Designing a minibinder against a Rhodospirillales cation transporter

The target is a cation transporter from Rhodospirillales, possibly just one domain of it.

Target sequence: MTRTPLIVTHSLSFNGIGVEAATAALAALGGGADIDAESRGTRLIIRYDLHRLRLDDIEKAMVRAGGLPAGGIFEKVRRSWIRFTDDNRLNNAEAPSHGCCNRPPGGK

Starting binder sequence: SRERYRKFFEKVLYYLEQKNFEEVLRLLKNFDPDPDSEESEMVEFVLDVAEEIVQGGKEDDERYLNKLKENLRILIKELQ

This is the structural model for those sequences.
Amino acid sequence: MTRTPLIVTHSLSFNGIGVEAATAALAALGGGADIDAESRGTRLIIRYDLHRLRLDDIEKAMVRAGGLPAGGIFEKVRRSWIRFTDDNRLNNAEAPSHGCCNRPPGGK
Amino acid sequence: SRERYRKFFEKVLYYLEQKNFEEVLRLLKNFDPDPDSEESEMVEFVLDVAEEIVQGGKEDDERYLNKLKENLRILIKELQ
Repeated sequence: MTRTPLIVTHSLSFNGIGVEAATAALAALGGGADIDAESRGTRLIIRYDLHRLRLDDIEKAMVRAGGLPAGGIFEKVRRSWIRFTDDNRLNNAEAPSHGCCNRPPGGK
Repeated sequence: SRERYRKFFEKVLYYLEQKNFEEVLRLLKNFDPDPDSEESEMVEFVLDVAEEIVQGGKEDDERYLNKLKENLRILIKELQ
């Protein structure tokens, strides 16, 4: 049982969906994600709990509501980095041997 | 122009390959991007990533280094 949320905040773009529909799409996930802010263009600042949700869950919810992840190469690079760091943050939080003498400092 | 950004990212990649994060961050912090452009958002993204690596103590983690190099090469190709 995990009591402490692992909140991440990422900037993501979805075409074909407004902020009201995006909010409803995230609410349909049953908690753990919300929209923190709108930004320029179709960009949304989305917060979610990595112990409950992954980027794939966010994207599927947006697609079900009629949105599409923005498809430019820069957006693909951004999402690729998000997946990479989300995996590492979750692995760090769940590692059983944090702080052992043979581990480098500075893990999160 | 896109050429200015491509040449800049090539310089960042050069120092990243040397594991010289001091120079990588200096270049990124001192670059003067055009406001309100997709290219300026790319520079901001790369700076954020480099800072995350340094603040997280990941400068010697080959997984993080390789991922950032991969991303830089993709951005450089896109800017051709």

Every structure and binding outcome here is predicted by computation rather than measured.

Trial 1. In what direction, if any, would V49F/K58S move binding relative to the starting design, our first template?

Result: Downward, in the prediction, so the template stays. Binder F49 rests against target W81 as the valine did, but the binder shifts and its I53 loses contact with W81. The larger ring may crowd this spot. K58S also removes a binder loop's faint contact with target N92, so the blame cannot be assigned.

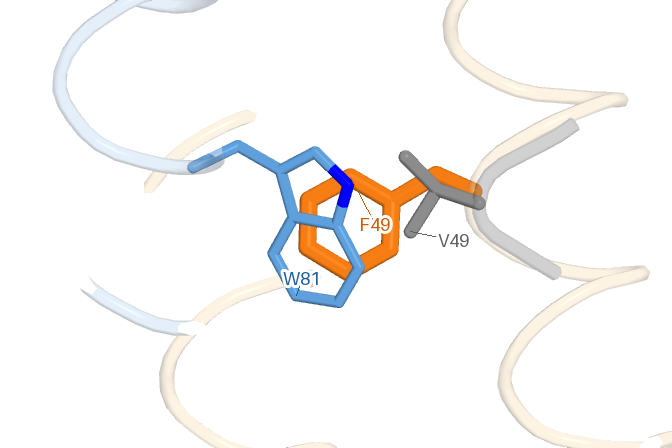
V49F beside target W81, with the old side chain in gray, the new one in orange and the target in blue. The close-ups each come from a single predicted structure, whose polar contacts are dashed; the text counts only contacts that most of the models share.

Trial 2. Does the E41W/R63S variant outperform the template at binding?

Result: No, they are predicted to perform alike, and neither mutation is kept. Binder position 41 trades a salt bridge to target R43 and contact with F74 for packing against target S13 and R43. The short binder S63 only grazes target F84, where the arginine lay. Gains and losses may cancel.

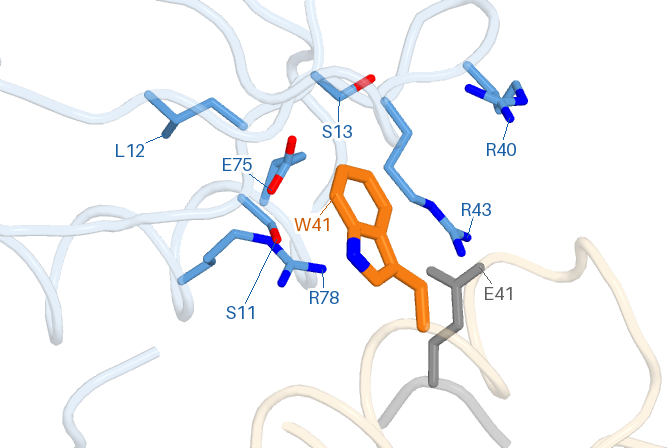
E41W among target residues including S13, R40, R43, E75 and R78.

Trial 3. Should we expect L68F/E78I to leave binding intact, or change it?

Result: Change it, for the better, according to the prediction. Both mutations, on binder helix 4, join the template. Binder E78 touched only target I73, whereas I78 reaches F74 too, and a hydrophobic side chain plausibly suits that oily pair better than a charged one. Binder F68, like the leucine, just brushes target W81. The contacts point toward I78, but neither mutation is tested alone.

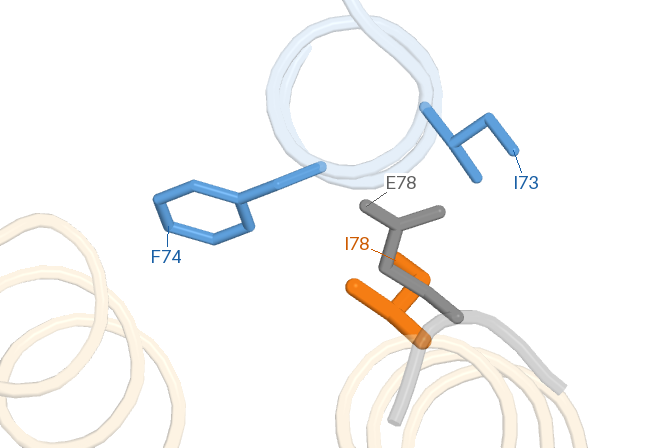
E78I next to target I73 and F74.

Trial 4. How does binding fare with F45L?

Result: Predicted binding is impaired, and F45 stays. This ring on binder helix 3 touches target F74, V77, R78 and W81. Leucine keeps R78 and W81 and picks up target I82, but loses F74 and V77 as the binder repositions. A broad aromatic side chain seems better able to span this stretch of target helix.

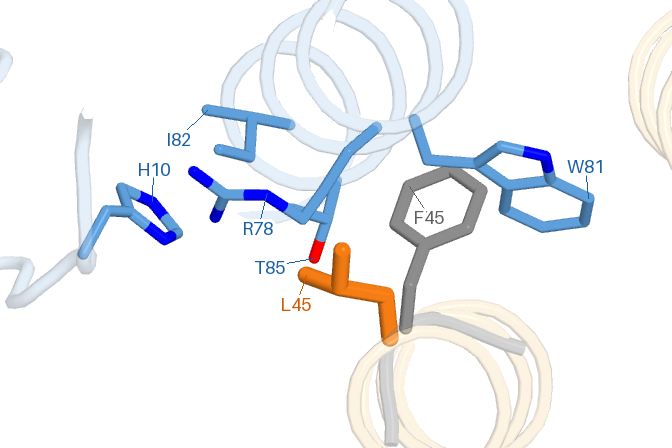
F45L near target R78, W81 and I82, with the old binder overlaid on the new pose.

Trial 5. Which way, if either, would L75A/I78L move binding?

Result: Downward, as modelled, so both are dropped. Binder A75 still touches target F74, but binder L78 loses F74 and hardly reaches target I73. Binder E41 and F45 lose F74 as well. Either the smaller alanine or leucine's different branching could loosen the fit on this hydrophobic patch.

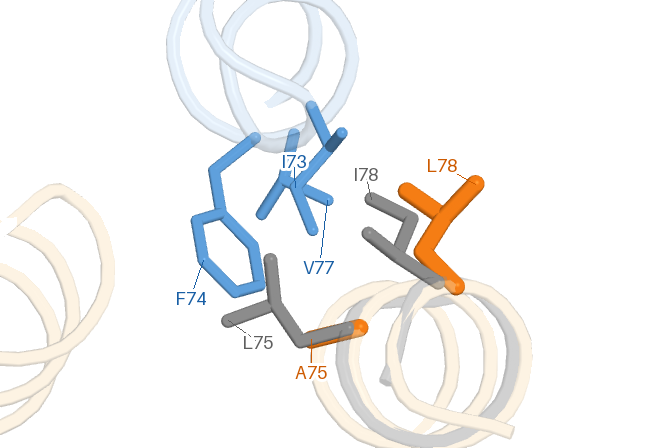
L75A/I78L near target I73, F74 and V77, with the old binder overlaid on the new pose.

Trial 6. Does E38D bind better than the template?

Result: No, their computed binding is about the same, and E38 stays. The shorter aspartate on binder helix 3 keeps the negative charge but gives up contact with target F74, suggesting that glutamate's touch on that ring is worth little.

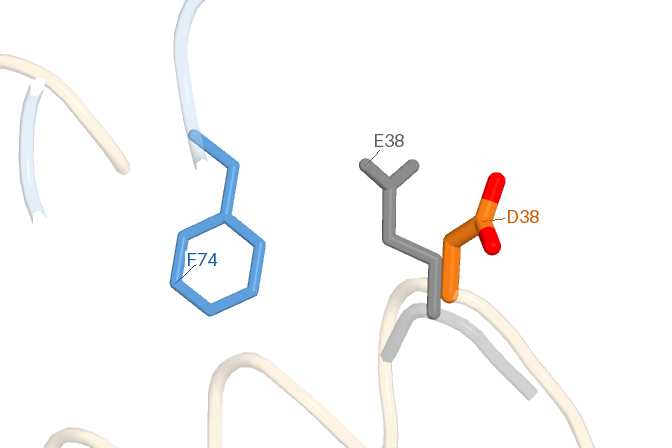
E38D beside target F74.

Trial 7. Should we expect binding to hold steady with E44W, or change?

Result: It is predicted to change for the worse, so E44 stays. This glutamate on binder helix 3 forms a salt bridge with target R43, while tryptophan finds no lasting partner. Binder E41 now leans on R43, but that apparently cannot replace the lost charge pair.

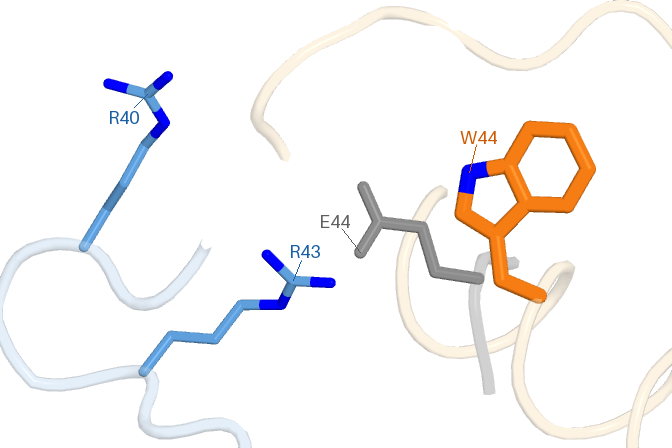
E44W near target R40 and R43.

Trial 8. In what direction, if any, would V49S move binding?

Result: Upward, in the prediction, and S49 enters the template. Valine on binder helix 3 could only pack against target W81. Serine keeps that contact and adds a hydrogen bond to it. Binder E52 switches from hydrogen bonding with W81 to packing against it, and binder F68 now meets the ring too. A small polar residue may satisfy the indole NH while letting its neighbours close in.

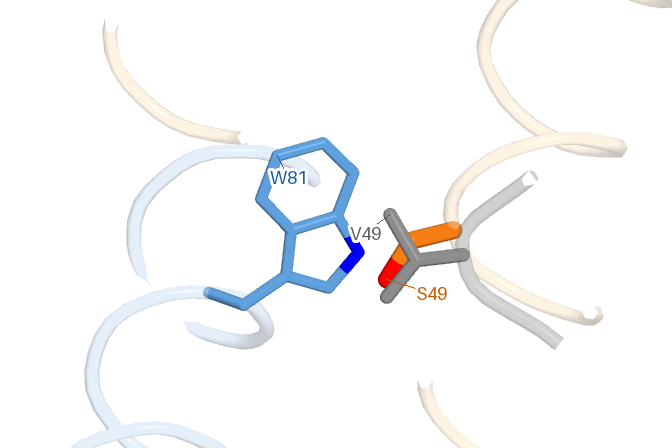
V49S beside target W81.

Trial 9. What is the binding outcome of N71D?

Result: Predicted binding is essentially unchanged, and N71 stays. Both side chains sit against target V77 from binder helix 4. Their shapes are similar, and the added charge seems to matter little here.

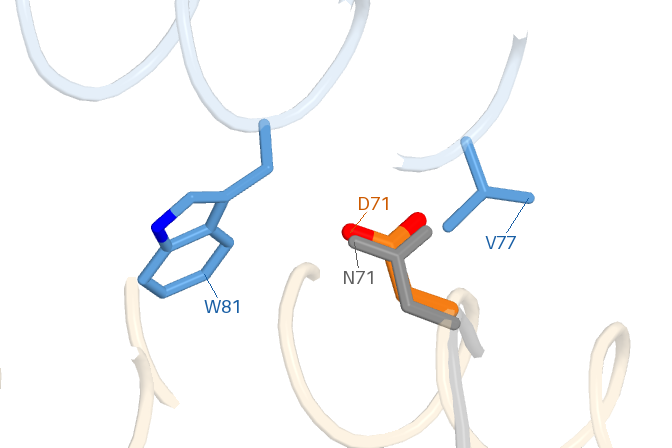
N71D near target V77 and W81.

Trial 10. Does the E59Q variant outperform the template?

Result: No, they are modelled as binding alike, so the template stands. Neither residue at this binder loop position holds a contact with the target, which probably explains why removing the charge has so little effect.

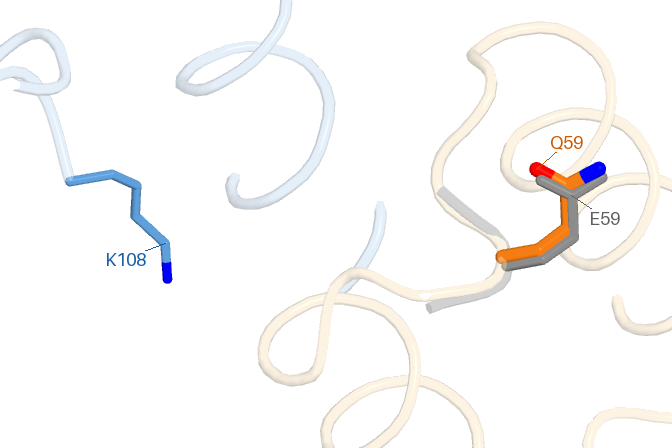
E59Q with target K108.

Trial 11. Should we expect D60S to leave binding intact, or change it?

Result: Leave it intact, by the prediction, and the mutation is not adopted. Position 60 lies in the same binder loop, and neither aspartate nor serine engages the target consistently.

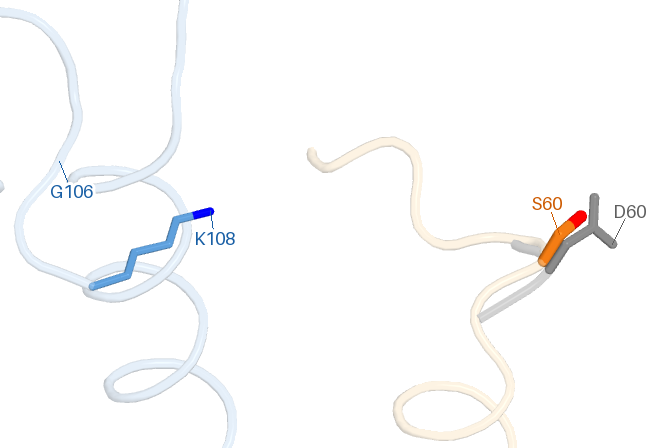
D60S with target G106 and K108.

Trial 12. How does binding fare with E41K/E44I?

Result: Computed binding is impaired, and both glutamates stay. In the current template, binder E41 forms a salt bridge with target R78, and binder E44 forms one with target R43. Both bridges vanish: K41 keeps only its contact with target F74, and I44 has no stable partner. Acids appear to suit these arginines, though the E44W trial suggests that losing E44 could be enough to explain the drop.

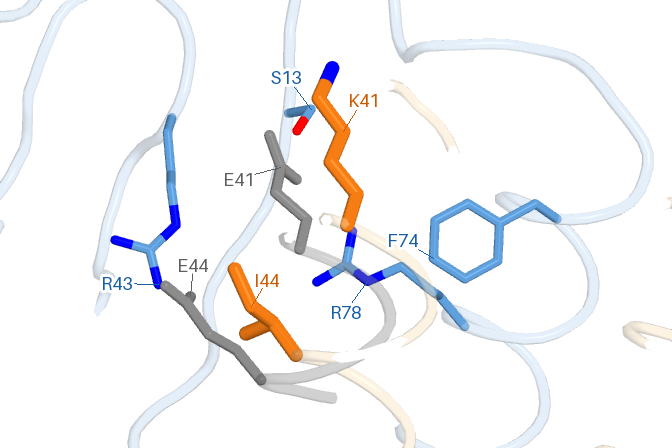
E41K/E44I among target S13, R43, F74 and R78.

Trial 13. Which way, if either, would F45M move binding?

Result: Downward, as predicted, so F45 stays again. Methionine holds on to target R78 and W81 but loses F74 and V77. The binder shifts, and its E44 parts from target R43. This echoes the leucine trial and suggests that position 45 needs the ring's shape as well as its hydrophobicity.

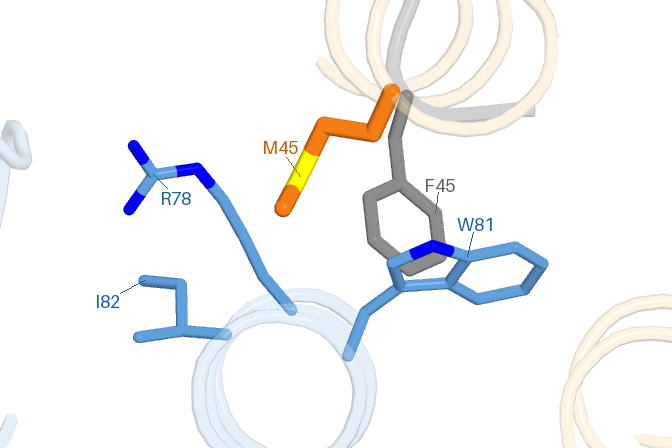
F45M near target R78, W81 and I82, with the old binder overlaid on the new pose.

Trial 14. Does M42S/D60N outperform the template at binding?

Result: No, it is predicted to underperform by a wide margin and is discarded. S42 on binder helix 3 still touches target F74, but the binder moves, and the bridges from its E41 and E44 to target R78 and R43 break, with E41 pairing with R43 instead. Binder position 60 still has no regular contact and tolerated serine earlier. Losing methionine's hydrophobic bulk is therefore the likelier cause, though it is not isolated.

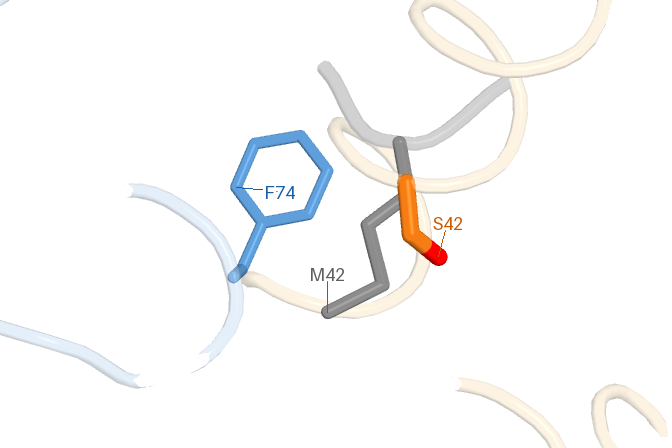
M42S beside target F74.

Trial 15. Should we expect G57Y to preserve binding, or change it?

Result: Change it, and much for the worse in the prediction, so G57 stays. Neither residue in this binder loop makes a lasting target contact, yet the binder shifts and its E44 loses the bridge to target R43. Local contacts do not explain this. Glycine may permit a backbone turn that tyrosine cannot easily adopt.

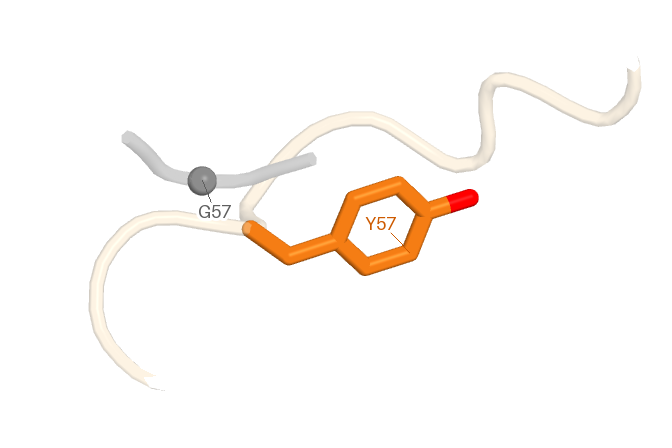
G57Y with the old binder overlaid on the new pose and no target residue close enough to draw.

Trial 16. What is the binding outcome of I74N/L75G?

Result: Predicted binding is severely impaired, and the template stands. On binder helix 4, I74 lay against target V77 and L75 against target F74. N74 has no steady partner, G75 only skims V77, and the binder moves, taking its E41 and F45 off F74. Lost hydrophobic surface is a likely cause, and glycine may also weaken the helix.

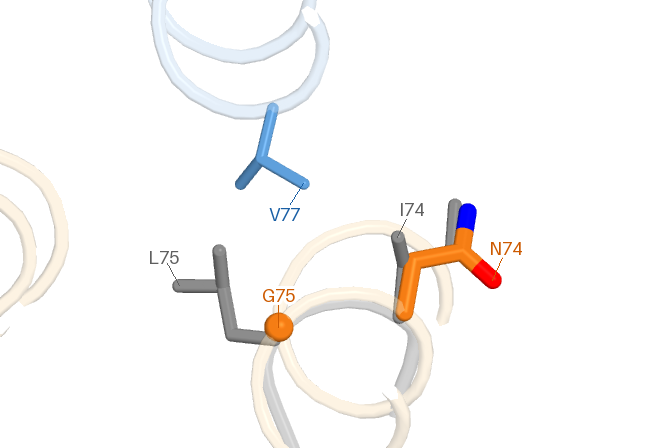
I74N/L75G near target V77, with the old binder overlaid on the new pose.

Trial 17. In what direction, if any, would S49Y/L75M move binding?

Result: Sharply downward, as modelled, so neither is kept. Binder Y49 touches target W81 without serine's hydrogen bond, and binder E52 loses target T85. Binder M75 still meets target F74. Together with the V49F trial, this suggests that position 49 has little room for a ring, although both trials include a second mutation.

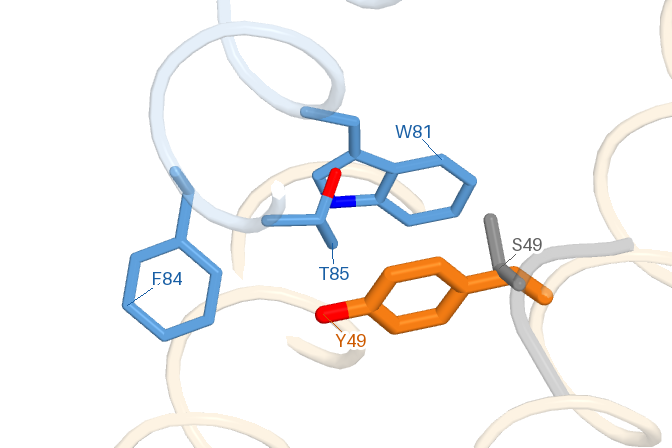
S49Y near target W81, F84 and T85.

Trial 18. Does the E38K variant outperform the template at binding?

Result: Yes, it is predicted to outperform, and K38 is kept. Lysine preserves the contact with target F74 and adds a salt bridge to target E75, which neither glutamate nor aspartate could form. That gain appears to outweigh placing a positive charge near target R78.

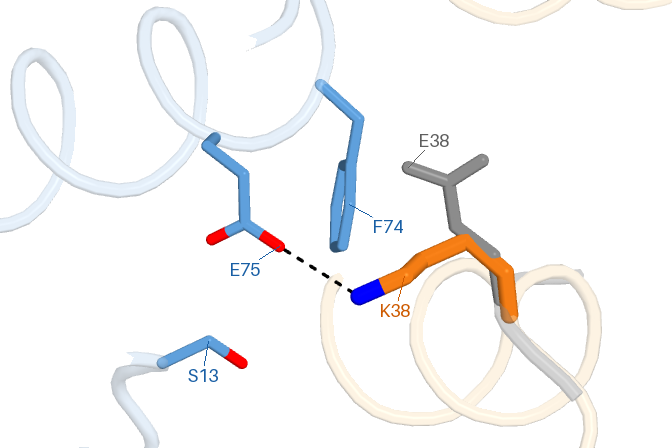
E38K near target S13, F74 and E75.

The best design overall carries E38K/V49S/L68F/E78I. It is predicted to bind far better than the starting design, and its interface is modelled with confidence.

Final binder sequence: SRERYRKFFEKVLYYLEQKNFEEVLRLLKNFDPDPDSKESEMVEFVLDSAEEIVQGGKEDDERYLNKFKENLRILIKILQ

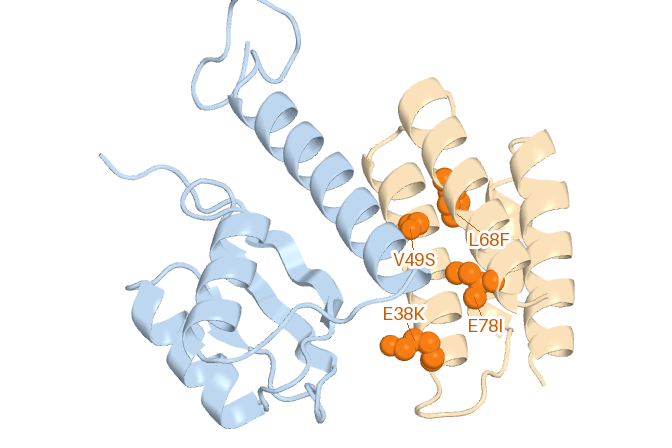
The whole final complex, with the target in pale blue, the binder in pale orange and the side chains that differ from the start as orange spheres.

The predictions favor a binder whose helices 3 and 4 cover the target's hydrophobic helical face of I73, F74, V77, W81 and F84. At the centre, they prefer phenylalanine at binder position 45 to leucine or methionine. Around target W81, they favor a small hydrogen-bonding serine at binder position 49, with binder E52, I53, K67 and F68 also lining the ring. Over target I73, F74 and V77, they favor substantial hydrophobic side chains, here binder M42, I74, L75 and I78, although that evidence comes from paired mutations.

Around this core, the predictions favor complementary charges, most clearly binder K38 with target E75 and binder E44 with target R43. Binder E41 and E52 add bridges to target R78 and R89, respectively. The mutations tried alone at binder positions 59, 60 and 71 make little difference. The binder changes to avoid, on these predictions, are bulky rings at 49, loss of the ring at 45 or the acid at 44, small or polar residues over the target's F74 and V77 patch, and a large residue in place of the loop glycine at 57.